Researcher: The binder covers a largely helical surface of a DUF4387 domain-containing protein from Pseudomonas, with hydrophobic and charged side chains close together.

The target is: MTQLSELCSLIRSKNAGPFMLTFDLMFTSAEHYQRARRTQPITRELIARIYRQKEEDITLVYHDEAQAIKISFPRPVFQGELNDSDCYGGQQYVPLMSIMVAE

The starting nanobody, numbered sequentially along its chain, is: QVQLVESGGGLVQAGGSLRLSCAASGITFRLYTLAWYRQDPGKQRALVARIRTDGSIDYDDSVKGRFTISRDNAKNTVHLQMNSLKPEDTAVYYCNALSDRRLVIYWGQGTQVTVSS

The predicted pose of the binder on its target:
């Protein structure tokens, strides 16, 4: 088992407009992407649990051509509102870093 | 350490039934949300049925009324009873366990289900 952050060259999150949060997980190599593709350490249920979202609202793609995992879902708090603790969405990826990836 | 082992797959005629079983070692299923996923060639795995620790169950719309998921925490197993099978149910079926405390997923190796017309 290896942490997801150790296989990725980039894990980032950002707002996509005022209503959506998006994540990009880019892998250091084709071999690391294929390991994640084969073992599928991320499911919509896991994302729903981490971010308290409905599974039906989550888009999750293992994108072979980009060698990346892409995730998006609606934000529960609009960008820039009083209770938005990350108004640019740039820190939302942190819970993903420690997800474990099987061999 | 952790191992999930599926069994019960095989070849069956349309209208028939199969019972998939998944046994775990290295974890206690009682503490896990358990699921069956299916995978078609070239596609991502898709949820078929899920049973949570509180006993709540979800089914994909295409299998409602035909498939039944159940868990036996004493035997550390999860099952998928597949009735009224159709050729479109043909796929590799995977056992899945998700721990909410550690945010970790375990998968089985998969078992082939083939439904002939």
């Amino acid at each position: 088992m290896t942490q997801l952050s150790e296989l990725c060259s980039l894990i980032r999150s950002k707002n996509a407009g005022p209503f959506m949060l998006t994540f990009d997980l880019m892998f250091t190599s084709a071999e690391h992407y294929q390991r994640a593709r084969r073992t599928q350490p991320i499911t919509r249920e896991l994302i729903a649990r981490i971010y308290r979202q409905k599974e039906e609202d989550i888009t999750l793609v293992y994108h072979d051509e980009a060698q990346a995992i892409k995730i998006s879902f609606p934000r529960p708090v609009f960008q820039g509102e009083l209770n938005d603790s990350d108004c640019y969405g740039g820190q939302q990826y942190v819970p993903l870093m420690s997800i474990m990836v099987a061999e | 350490q952790v191992q999930l082992v599926e069994s019960g797959g095989g070849l069956v005629q349309a209208g028939g039934s199969l019972r998939l079983s998944c046994a775990a070692s290295g974890i206690t299923f009682r503490l896990y949300t358990l699921a069956w996923y299916r995978q078609d060639p070239g596609k991502q795995r898709a949820l078929v049925a899920r049973i949570r620790t509180d006993g709540s169950i979800d089914y994909d719309d295409s299998v409602k009324g035909r498939f039944t998921i159940s868990r036996d925490n004493a035997k550390n197993t999860v099952h998928l009873q597949m009735n009224s099978l159709k050729p479109e149910d043909t796929a590799v079926y995977y056992c899945n366990a998700l721990s909410d405390r550690r945010l970790v997923i375990y998968w089985g190796q998969g078992t082939q289900v083939t439904v002939s017309s």

Modeller: All the structures and binding effects here are computational predictions, which only experiments could confirm.

Researcher: The first round makes R50Y in the nanobody's CDR2. Arg50 forms salt bridges with the target's Glu45 and Glu55. What happens?

Modeller: The modelled interaction gets much weaker, and no reliable pose emerges. Tyrosine lacks the positive charge that probably anchors the binder to those glutamates.

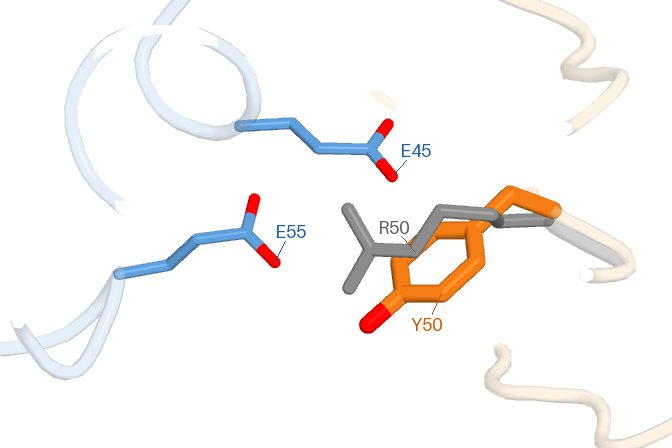
R50Y on the earlier pose near target Glu45 and Glu55, with the old side chain gray, the new one orange and target residues blue. The close-ups each come from a single predicted structure, whose polar contacts are dashed; the text counts only contacts that most of the models share.

Researcher: What about L98Y in CDR3? Leu98 rests against the target's Glu45, Leu46 and Arg49.

Modeller: It is far inferior by the score, with no dependable placement. The ring may be too bulky for this spot on the helix.

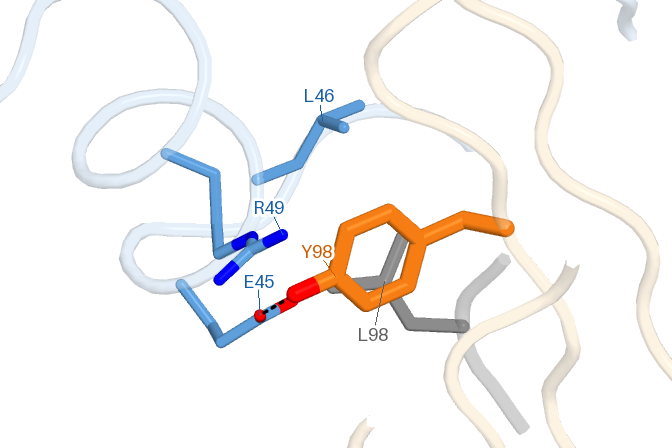
L98Y with target Glu45, Leu46 and Arg49.

Researcher: Now T28S and T33L in CDR1 come with R52S in CDR2. Thr28 has no lasting contact, Thr33 hydrogen-bonds to the target's Arg49, and Arg52 grazes its Glu55.

Modeller: The modelled interaction gets much stronger, and this becomes the working design. Leu33 lies against Glu45 and Arg49, Ser52 brushes Arg49, and Ser28 stays free. The binder's Leu103 gains the target's Ser98 and Ile99, plus a backbone hydrogen bond with Met100. Meanwhile, framework Gln44 and Arg45 lose their bonds to target Tyr62 and Arg38, respectively. Leucine may suit the carbon stretches of those charged side chains, but no single substitution can take the credit.

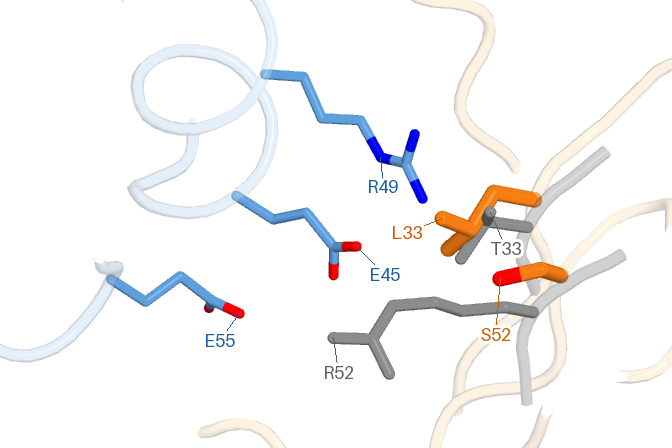
T33L and R52S with target Glu45, Arg49 and Glu55.

Researcher: How do S52P, L103V and V104T fare together? Ser52 skims the target's Arg49, Leu103 meets its Ile50, Ser98, Ile99 and Met100, and Val104 leans on Met100.

Modeller: They are far inferior by the score, leaving the pose uncertain. Proline could strain CDR2, valine shortens a hydrophobic contact, and threonine adds polarity beside methionine. Any of these might be responsible.

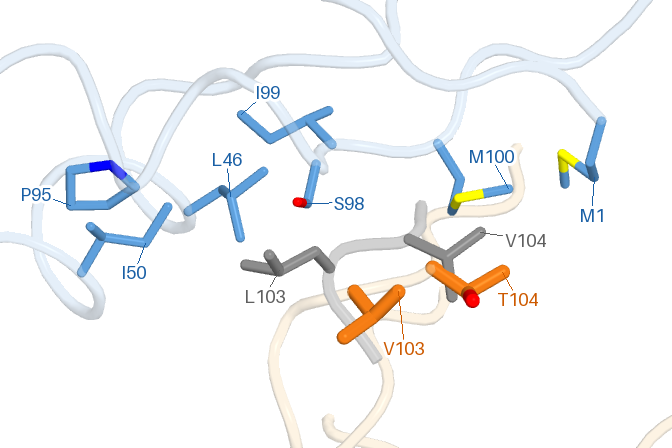
L103V and V104T on the earlier pose, near target Ile50, Ser98, Ile99 and Met100.

Researcher: And L33E, where the leucine contacts the target's Glu45 and Arg49?

Modeller: The modelled interaction weakens sharply. Glu33 forms a salt bridge with Arg49, but the binder sits differently. Repulsion from Glu45 and lost hydrophobic contact may outweigh the new pairing.

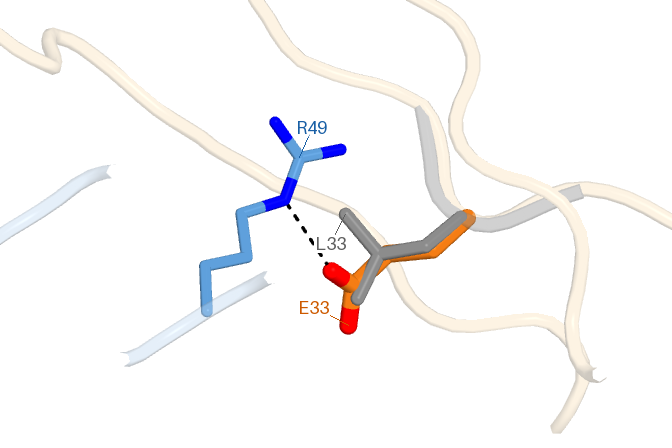
L33E with target Arg49, the old binder overlaid on the new pose.

Researcher: S99G changes a CDR3 serine with no persistent target contact. Does it matter?

Modeller: By the score it is greatly inferior, and the binder has no clear position. Contacts don't explain this, though glycine might loosen the loop.

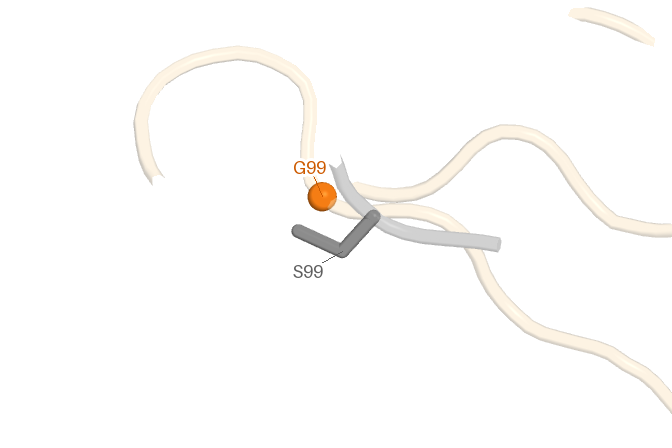
S99G, with no target residue close enough to draw.

Researcher: Next is L98F. In the working design, Leu98 touches the target's Glu45 and Leu46.

Modeller: The modelled interaction is much weaker, without a trustworthy pose. Phenylalanine has no hydroxyl yet fares like tyrosine, suggesting that the ring itself fits poorly.

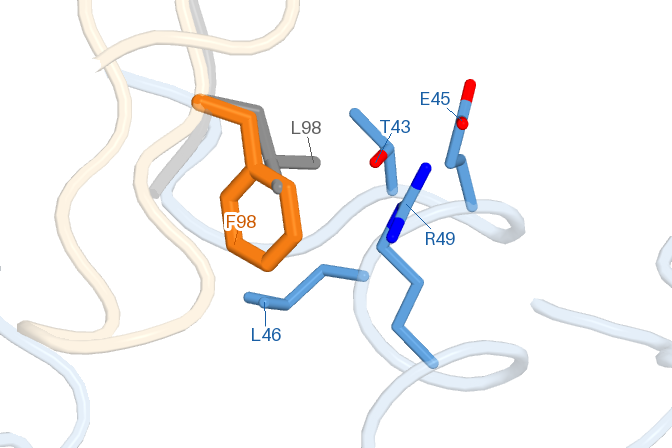
L98F on the earlier pose, near target Thr43, Glu45, Leu46 and Arg49.

Researcher: Take R50N, D100K and L103F together. Arg50 pairs with the two target glutamates, CDR3's Asp100 lies against target Arg49, and Leu103 sits by target Ile50 and Ile99.

Modeller: That set is far inferior by the score and gives no convincing complex. Losing the salt bridges, placing lysine near arginine and adding a ring could each contribute.

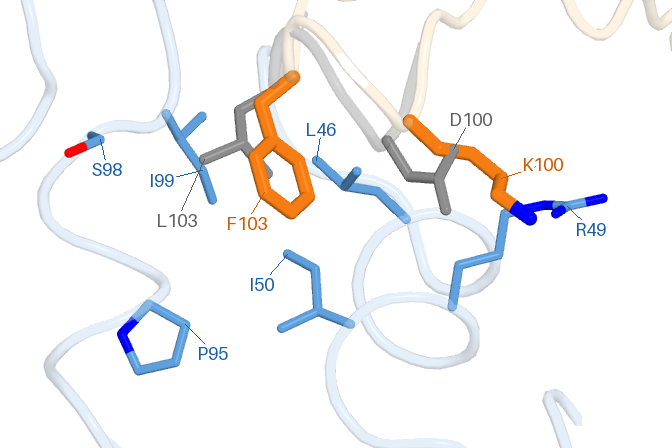
L103F and D100K on the earlier pose, near target Arg49, Ile50 and Ile99.

Researcher: What does Y106R do? Tyr106, in CDR3, rests on the target's Met1.

Modeller: It greatly weakens the modelled interaction, and the pose becomes unreliable. A flexible, charged side chain is probably a poorer partner for methionine than an aromatic face.

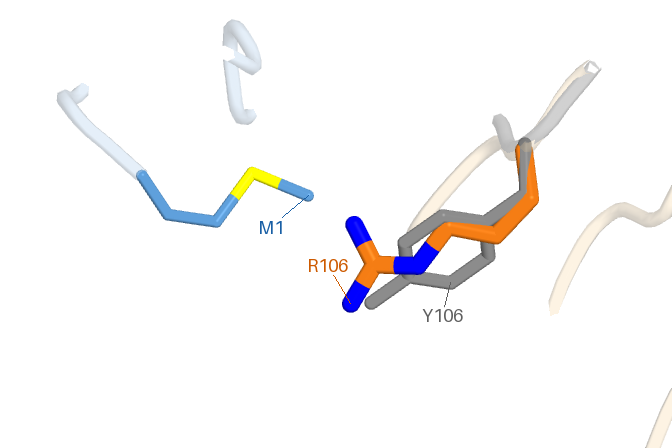
Y106R on the earlier pose, with target Met1.

Researcher: Then comes I105V, also in CDR3. Ile105 touches the target's Pro41, Ile42, Thr43 and Leu46.

Modeller: This is superior by the score and becomes the working design. Val105 keeps Pro41, Thr43 and Leu46 but gives up Ile42. The contacts alone don't explain the gain; perhaps the smaller side chain settles more easily against the start of the helix.

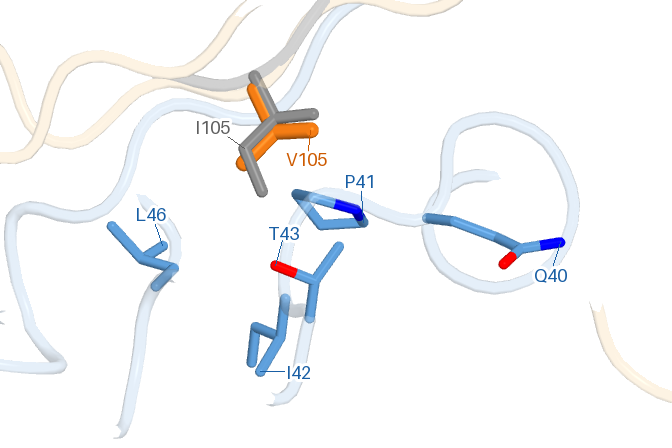
I105V with target Pro41, Ile42, Thr43 and Leu46.

Researcher: How about L98I, V105I and Y106I? Leu98 meets the target's Glu45 and Leu46, Val105 its Pro41, Thr43 and Leu46, and Tyr106 its Met1.

Modeller: The modelled interaction gets far weaker, with no settled pose. Ile105 was compatible with a pose before, so altered branching at 98 or the lost ring at 106 seems the likelier cause.

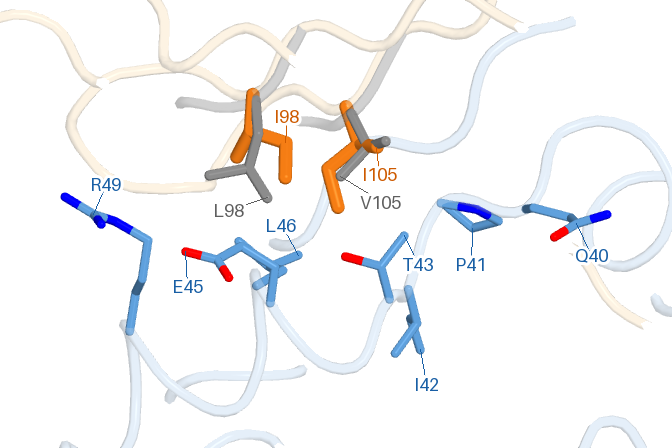
V105I and L98I on the earlier pose, near target Pro41, Thr43, Glu45 and Leu46.

Researcher: Consider R50N, D100L and V105T. Arg50 bridges the target's glutamates, Asp100 adjoins its Arg49, and Val105 covers its Pro41, Thr43 and Leu46.

Modeller: The combination is heavily inferior by the score, and its placement is doubtful. It removes charges that complement the target and puts a hydroxyl into a largely nonpolar contact, but these effects can't be separated.

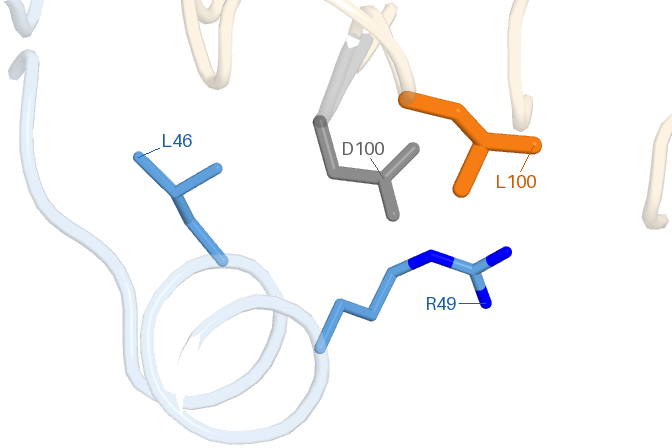
D100L on the earlier pose, with target Leu46 and Arg49.

Researcher: What of L103Y alone? Leu103 contacts the target's Ile50, Ser98 and Ile99, and its backbone bonds to Met100.

Modeller: The modelled interaction gets weaker. Tyr103 keeps all of that and also reaches the target's Pro95, so extra contact is no guarantee of improvement. The larger, more polar side chain may fit less comfortably.

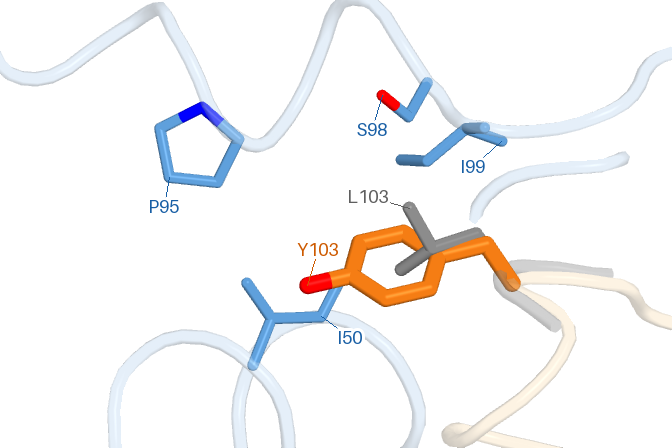
L103Y with target Ile50, Pro95, Ser98 and Ile99.

Researcher: And F29L in CDR1, where Phe29 makes no regular contact with the target?

Modeller: The score is about level, so the working design keeps Phe29. Leucine also stays clear of the target, which probably explains the tolerance.

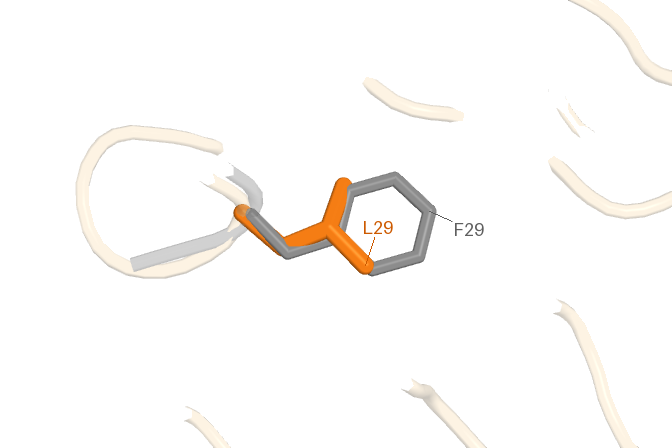
F29L, with no target residue near enough to show.

Researcher: R102L replaces a CDR3 arginine that only brushes the target's Met100. What follows?

Modeller: The modelled interaction hardly changes, and Arg102 stays. Leucine touches Met100 just as lightly, so the charge seems unimportant here.

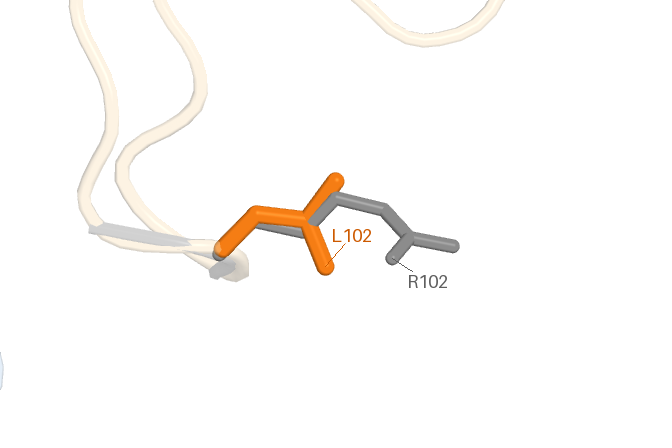
R102L, with no target residue within drawing range.

Researcher: What about T53R in CDR2? Thr53 has no stable partner on the target.

Modeller: It comes out about even by the score and isn't carried forward. Arginine finds no partner either, so its charge apparently goes unused.

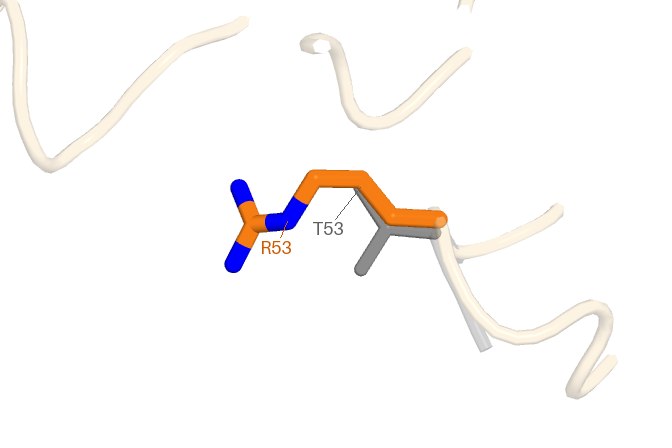
T53R, with no target residue close enough to appear.

Researcher: And Y106F, where the tyrosine lies against the target's Met1?

Modeller: The modelled interaction is essentially unchanged, and Tyr106 remains. Phe106 holds the same contact, suggesting that the ring matters and the hydroxyl is dispensable.

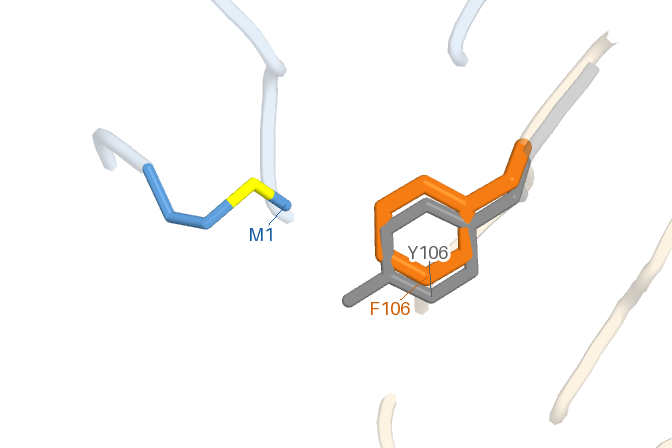
Y106F with target Met1.

Researcher: Which design is best overall?

Modeller: The one carrying T28S, T33L, R52S and I105V. It is far superior to the start by the score, and its interface is predicted with confidence.

Its sequence is: QVQLVESGGGLVQAGGSLRLSCAASGISFRLYLLAWYRQDPGKQRALVARISTDGSIDYDDSVKGRFTISRDNAKNTVHLQMNSLKPEDTAVYYCNALSDRRLVVYWGQGTQVTVSS

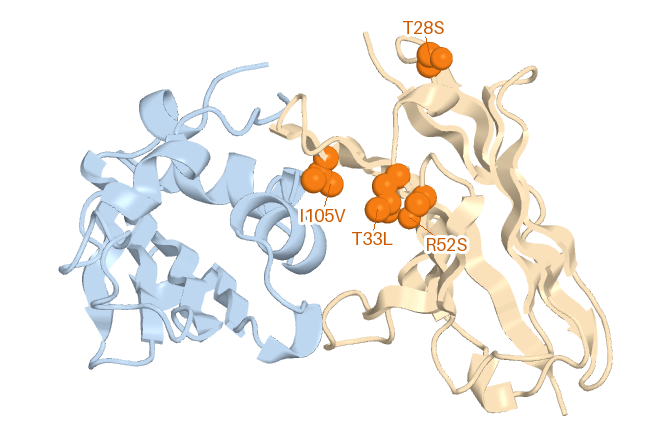
The final complex, with the target pale blue, the binder pale orange and side chains that differ from the start as orange spheres.

Researcher: So what does this target want from a binder?

Modeller: The predictions favor a positive charge at binder position 50, facing the target's Glu45 and Glu55, amid compact hydrophobic side chains. Leu33 covers Glu45 and Arg49, Leu98 meets Glu45 and Leu46, and Val105 fits against Pro41, Thr43 and Leu46. Leu103 sits by Ile50 and Ile99 while its backbone bonds to Met100, and an aromatic ring at 106 suits Met1.

The binder's Asp100 and Val104 contact target Arg49 and Met100, respectively, though neither was changed alone. Framework Arg45 and Trp107 complete the interface at target Gln40.

Binder positions 29, 53 and 102 each tolerate the substitution tried. The predictions argue against rings at 98, tyrosine at 50 or 103, glutamate at 33, arginine at 106 and glycine at 99, where even a residue without steady target contact appears to matter.